The starting design is a 72-residue helical minibinder that lies against helices and loops of tRNA (pseudouridine(54)-N(1))-methyltransferase from Thermofilum, mainly through its first, second and fifth helices. The structures and binding effects described here are all computed predictions, with nothing measured.

Target sequence: MEKRGVAGSQAVTASREYLVFLGGQPLGDKPLLARIITSAFFLSHDIRRDVALRLIYPESRIRISLLGARLRHIHVDEQSLSGVLRRIERAALSPPQRVLSPHPGVLVEPINRLIVSDACLLVDTRAPWLSRSHVDCNYSCFVISAGSSPENASSMRRVRVTAFPKPVDTILIVLNIELDRICS

Starting binder: MSLVDRYFYGDNADAEGKYLGAVLRESPKIAKKYEKEFEKAKDDKKKLIKLLKKVYKKEKNDDFADLIKTLQ

The predicted pose of the binder on its target:
Amino acid sequence: MEKRGVAGSQAVTASREYLVFLGGQPLGDKPLLARIITSAFFLSHDIRRDVALRLIYPESRIRISLLGARLRHIHVDEQSLSGVLRRIERAALSPPQRVLSPHPGVLVEPINRLIVSDACLLVDTRAPWLSRSHVDCNYSCFVISAGSSPENASSMRRVRVTAFPKPVDTILIVLNIELDRICS
Amino acid sequence: MSLVDRYFYGDNADAEGKYLGAVLRESPKIAKKYEKEFEKAKDDKKKLIKLLKKVYKKEKNDDFADLIKTLQ
């Protein structure tokens, strides 16, 4: 069967794809989501245009995608993100039957399957440390379980990026640091 | 503006600065105790790593061990 992947395969133009599997309702913890977005995308003077971030809410069957190459009119701190987050929340609360774009570079869409591509690595503190051999600098995909997991989690290859469990926003920061070093 | 805000959202908030900020946000007592020392080290990565090793040795906070590993 040659279907496009449900998650992790649609962002061919990004070199880094981060899939965050969350619990609860979409946008239930806006301060955390602001930190996740900031950690994934922002540098002091620029935005990481090569990053795609997927926020996946299995219980609500919603995926929110933020695409660095297309993001506009967005700023680094939590207060400047609040308007964008409110628009995303509005789109997610009326469960969409189709893809919606409440902001440039942001998609809100229904999901049916929670199986991620074999190209994606699950972050796990029990796994071998992330090294150069795990990384394709043209495209790498990482999955972070932060309240839920993909259906195929038990069969995924895994990598360690910290010695101890960390909040998802910290894991994204560490991934960006390590990938910057490997791919520089 | 707190020390965490300066590292996470300030002019020097590169990826390594963000990591430091994230660790300090999760360790507010340590952030307060060493605030002046972190301020003095903010622009010198060698000073910062030396300070982090001192803080780790004194406070035994595992997040600082992880941070040092990544920044070195």

The binder's F8 and Y9 rest on target T38. In helix 2, binder A15, E16, K18 and Y19 cover a largely hydrophobic patch made of target F42, T170, I173, V174 and I177. Helix 5 runs along the target's T162 to K166 loop. Each round is compared with the reference, meaning the best design so far.

Round 1 tries D62N, and predicted affinity stays about level. Asparagine leans on target F164 just as aspartate does, which suggests this contact has no need of a negative charge. The starting design remains the reference.

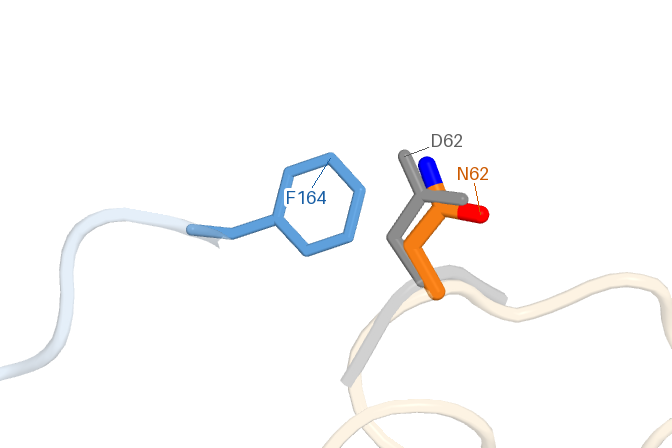
D62N beside target F164, with the old side chain gray, the new one orange and target residues blue. In every panel, a dashed line is a polar contact in that particular model; some don't hold up in repeat predictions, and the text doesn't count them.

Round 2 makes the swap D66I, and predicted affinity falls sharply. The variant cannot be placed reliably on the target. In the reference, binder D66 nestles against the target loop, hydrogen-bonds to the backbone of A163 and F164, and forms a salt bridge with K166. An isoleucine side chain can make none of those polar bonds, which probably explains the loss.

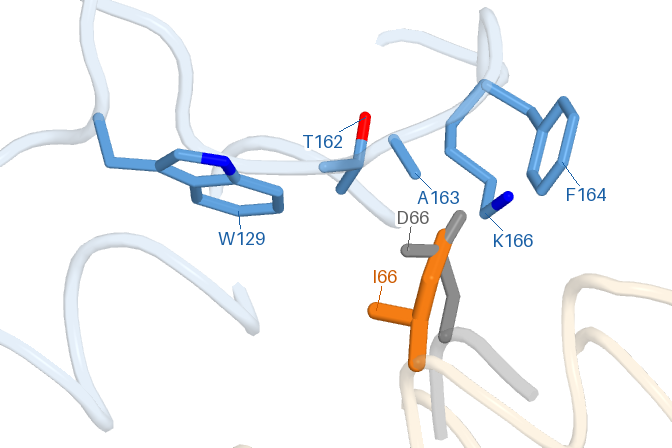
D66I laid onto the reference pose, among target W129, T162, A163, F164 and K166.

With A15Q/D62N/K69A in round 3, predicted affinity falls. Binder Q15 stays against target I177 and adds a hydrogen bond to the F42 backbone, while N62 still meets target F164. But A69 gives up the lysine's contact with target W129, and binder Y9 and E16 lose touch with target V76 and I177, respectively. D62N is neutral alone, so suspicion rests on the other two swaps.

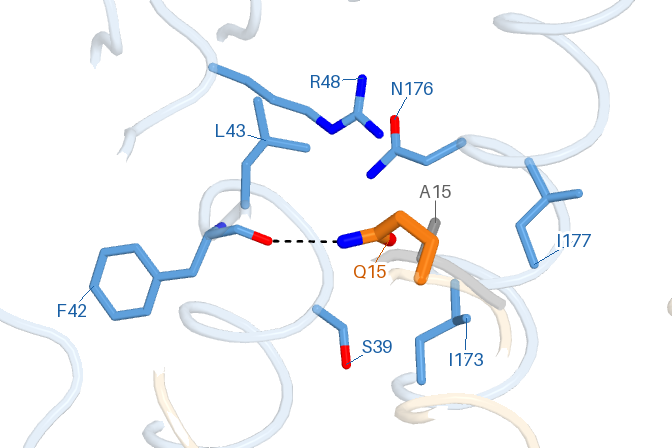
A15Q with target F42, L43, I173 and I177.

Round 4 tests D63R alone and brings a steep fall in predicted affinity. No dependable binding pose emerges. Binder D63 normally pairs with target K166, so arginine would replace a salt bridge with two neighboring positive charges, a likely source of repulsion.

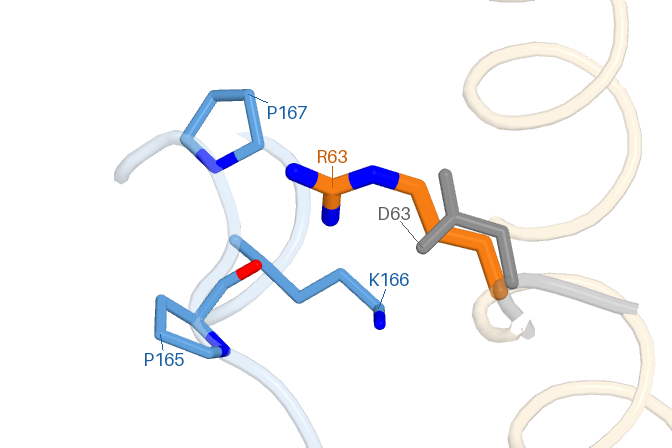
D63R laid onto the reference pose, near target P165, K166 and P167.

Round 5 combines Y9H/D62W/D66W, and predicted affinity falls a long way. The placement is too uncertain to read contacts from. Losing the binder's D66 carboxylate could be enough, but the variant also puts two bulky rings beside the target loop and shrinks the side chain that covers target T38 and V76.

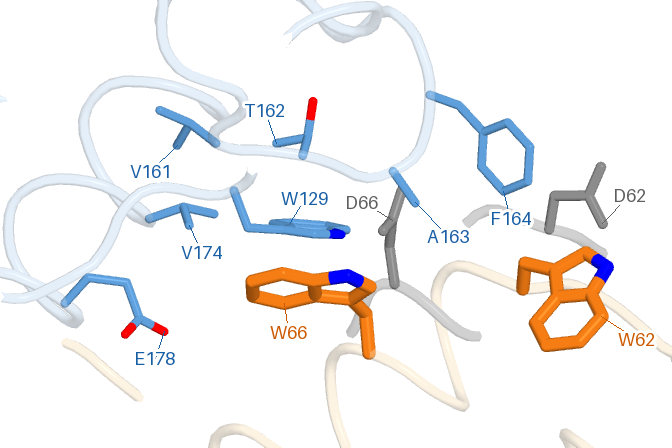
D66W and D62W around target W129, T162, A163 and F164.

For K18T/D62P/Q72Y in round 6, predicted affinity falls heavily. Again the complex is poorly defined. Threonine lacks the long aliphatic stem that binder K18 lays against target F42 and I173, and proline may disturb helix 5. Binder Q72 only grazes target R181 to begin with. The effects cannot be separated.

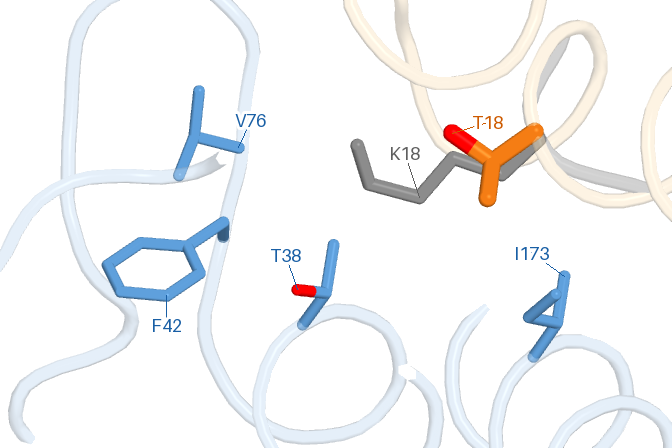
K18T laid onto the reference pose, with target T38, F42, V76 and I173.

Round 7 brings Y9L/D66L/K69R, and predicted affinity falls far below the reference. The binder finds no convincing position. Like isoleucine, leucine at binder position 66 cannot hydrogen-bond to the target loop or pair with K166. The loss of the Y9 ring may add to that, and little can be concluded about K69R.

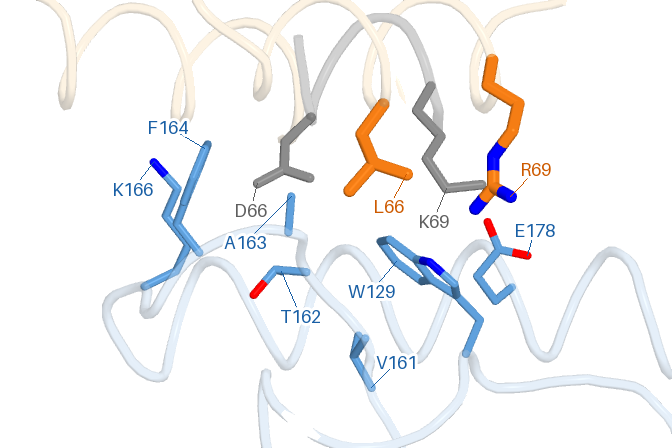
D66L and K69R near target W129, T162, A163, F164 and K166.

Round 8 tries D11E/E26Q/K69R, and predicted affinity rises. Binder residue 26, which only skims target P167 as glutamate, hydrogen-bonds to target T170 as glutamine. R69 keeps the contact with target W129, and a flat guanidinium group is generally a good partner for an indole ring. Binder E11 only brushes target S44, though nearby binder A13 gains a backbone-to-backbone hydrogen bond with that residue. No one swap can take the credit, and all three go into the new reference.

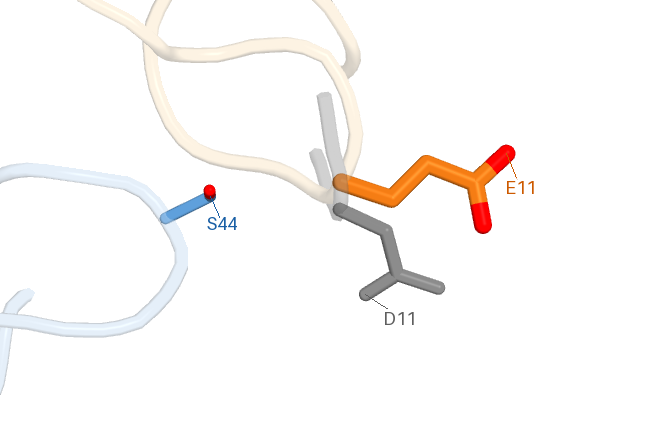
D11E next to target S44.

In round 9, Y9E/D62N/R69A makes predicted affinity fall sharply. Binder E9 no longer holds target T38 and V76, A69 cannot reach target W129, and N62 stays on target F164. Binder F8 also comes away from target T38 and I173, which suggests that the aromatic pair on helix 1 loosens as a unit.

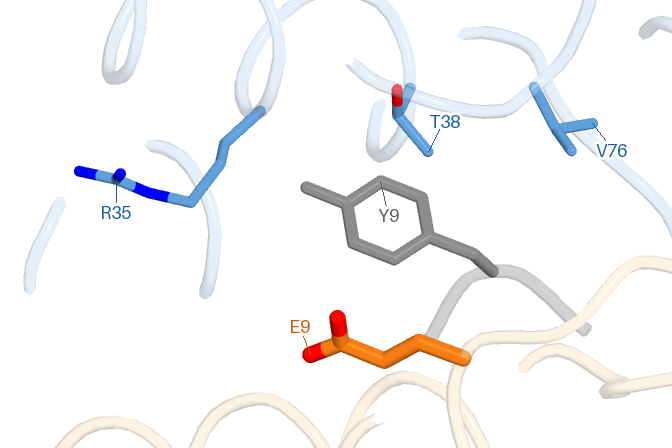
Y9E with target R35, T38 and V76.

Round 10 takes Y9H/A15I/R69I, for a large fall in predicted affinity. Binder I15 fits more closely than alanine against target I173, N176 and I177. However, H9 has no lasting contact, I69 leaves target W129, and binder F8 again slips off target T38. Whatever the extra hydrophobic contact is worth, it does not rescue this combination.

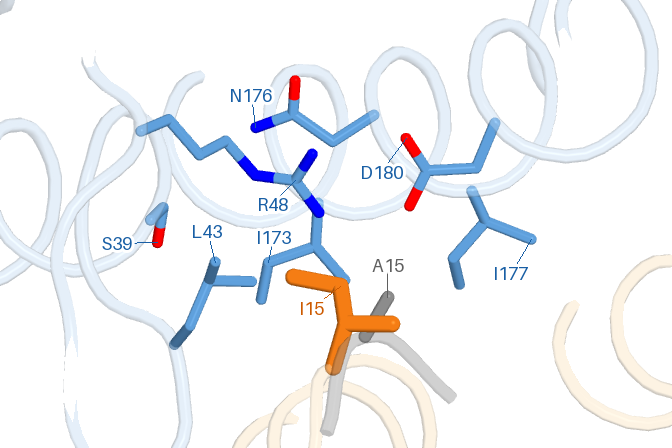
A15I among target L43, R48, I173, N176 and I177.

Round 11 makes the single swap G17L, and predicted affinity rises. Neither glycine nor leucine here has a steady contact with the target, so the effect looks indirect. Leucine favors a helix much more than glycine does and may steady binder helix 2. In the preceding loop, binder E11 and N12 gain hydrogen bonds to target H45, while binder A13 loses its bond to target S44. Binder K18 gives up a hydrogen bond to the target's F42 backbone and its contact with I173. G17L is carried into the reference.

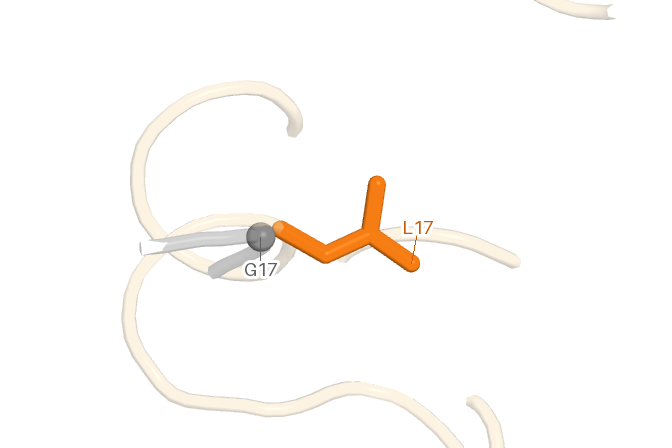
G17L, with no target residue close enough to be drawn.

Round 12 introduces E16V/R69E/Q72S, and predicted affinity falls steeply. Binder V16 misses target I177, which the longer glutamate reaches, and E69 loses target W129. S72 stays as peripheral as the glutamine. The backbone bond between binder E11 and target H45 also disappears. The lost contacts at positions 16 and 69 are both plausible causes.

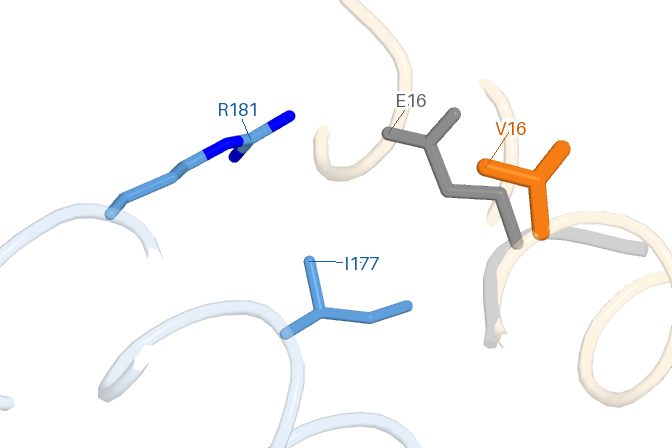
E16V near target I177 and R181.

Y9K on its own, in round 13, produces a large fall in predicted affinity. The tyrosine sits against target T38, whereas lysine only skims target V76 and D77. Binder F8 loses T38 too, and the E11 bond to target H45 goes. This round isolates position 9, and together with the earlier replacements it suggests that the broad tyrosine ring helps seat helix 1.

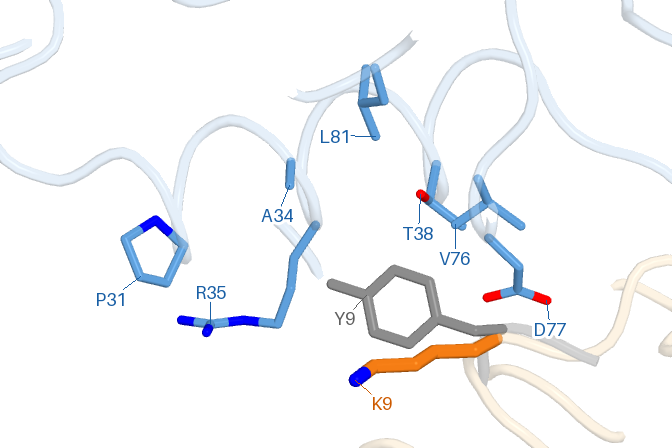
Y9K with target R35, T38, V76 and D77.

Round 14 tries N12H/R25E/Q26D, and predicted affinity falls a long way. Binder R25 lies against the like-charged target R35, so reversing its charge sounds helpful, yet the variant has no trustworthy pose. The new acids might be repelled by target D169, a salt-bridge partner of R25 in the starting design. N12H also replaces a residue that hydrogen-bonds to target H45, so the cause stays open.

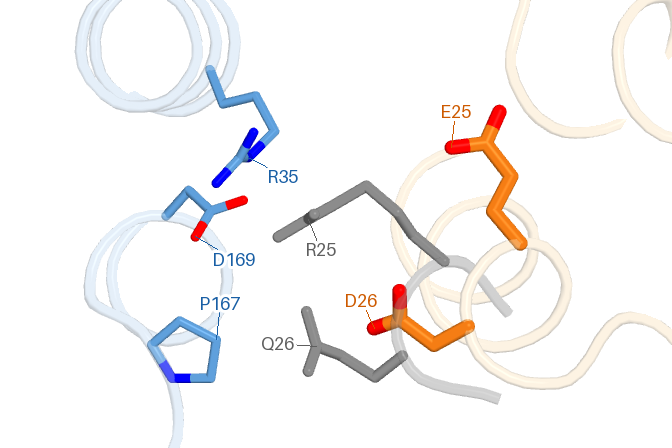
R25E and Q26D near target R35, P167 and D169.

With L71P in round 15, predicted affinity falls heavily. The binder's placement becomes uncertain, although L71 has only a glancing contact with target R181. That contact hardly explains the result. Proline lacks a backbone NH and may distort the end of helix 5, where binder T70 meets target I177 and R181.

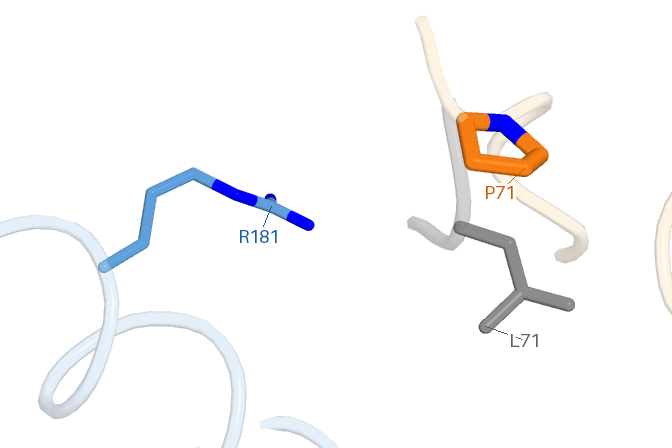
L71P laid onto the reference pose, beside target R181.

Round 16 combines Y9L/N12Y/T70K, and predicted affinity falls sharply. No reliable complex is modelled. All three swaps replace working binder residues: Y9 against target T38, N12 bonded to target H45, and T70 against target I177. Lysine would also bring a positive charge near target R181, but the blame cannot be divided.

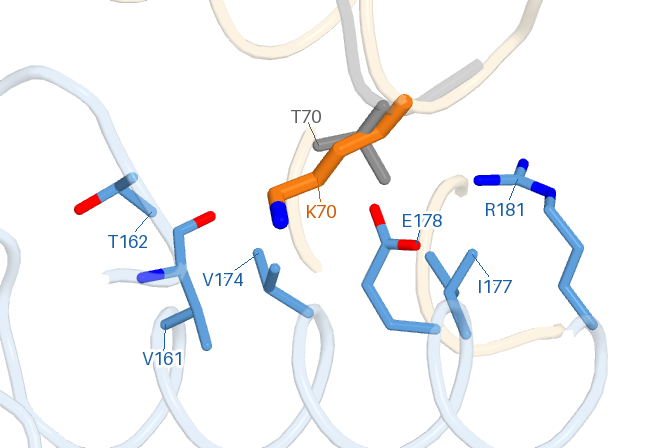
T70K laid onto the reference pose, with target V174, I177, E178 and R181.

For A13K/E16W/A22I in round 17, the fall in predicted affinity is large. Binder I22 gains a firm contact with target I173, but W16 only grazes target I177 and K13 stays marginal by target S44. Meanwhile, binder F8 loses target I173, and both F8 and Y9 leave target T38. The added bulk may be crowding helix 1 out of place.

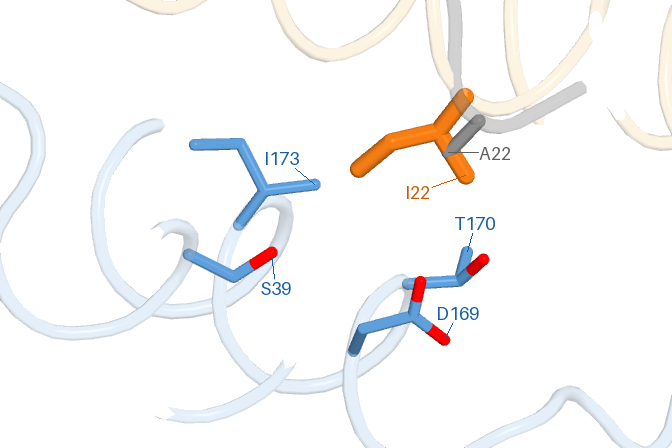
A22I among target S39, D169, T170 and I173.

Round 18 tests D66E, and predicted affinity falls. Glutamate keeps the salt bridge with target K166 and the hydrogen bond to the A163 backbone, but loses the bond to the F164 backbone. Binder E11 also loses its bond to target H45. The fall is milder than with isoleucine, suggesting that the carboxylate supplies much of what this site needs and that aspartate's shorter reach positions it better.

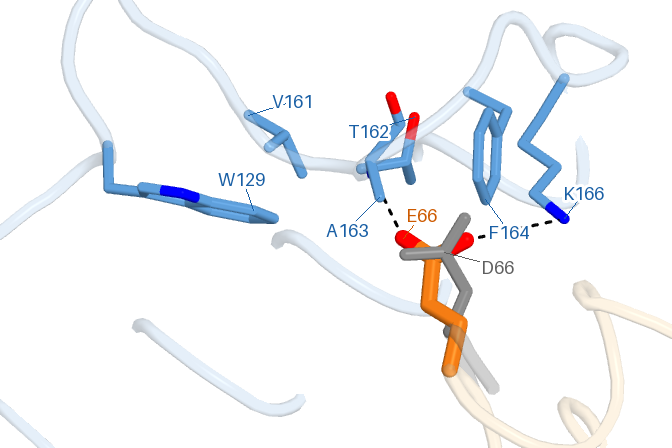
D66E with target T162, A163, F164 and K166.

The best design overall is the reference from round 11, which carries D11E/G17L/E26Q/K69R. Its predicted affinity is far above that of the start, and its interface is modelled with confidence.

Final binder: MSLVDRYFYGENADAELKYLGAVLRQSPKIAKKYEKEFEKAKDDKKKLIKLLKKVYKKEKNDDFADLIRTLQ

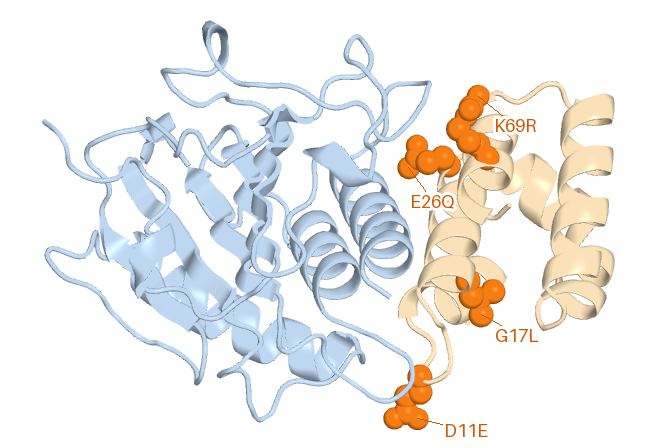
The whole final complex, with the target pale blue, the binder pale orange and the side chains that differ from the start as orange spheres.

For this target, the predictions favor acidic side chains facing the T162 to K166 loop: aspartate at binder position 66 for the backbone bonds and K166, and another at 63 for K166. Position 62 accepts aspartate or asparagine. They also favor tyrosine at binder position 9, beside F8, to cover target T38. Binder Y19 lies across the target's I173, V174 and I177 patch, flanked by A15, E16, K18 and T70, though Y19 and F8 are never varied.

Less firmly, the predictions favor a long, basic side chain at binder position 69 against target W129, and a binder loop at 11 and 12 that can hydrogen-bond to target H45. Leucine does better than glycine at binder position 17, even without touching the target. The changes to avoid are hydrophobic residues at 66, a positive charge at 63, replacing Y9, and proline at 71. Extra bulk on helix 2 also calls for caution when it comes at the cost of helix 1's hold on target T38.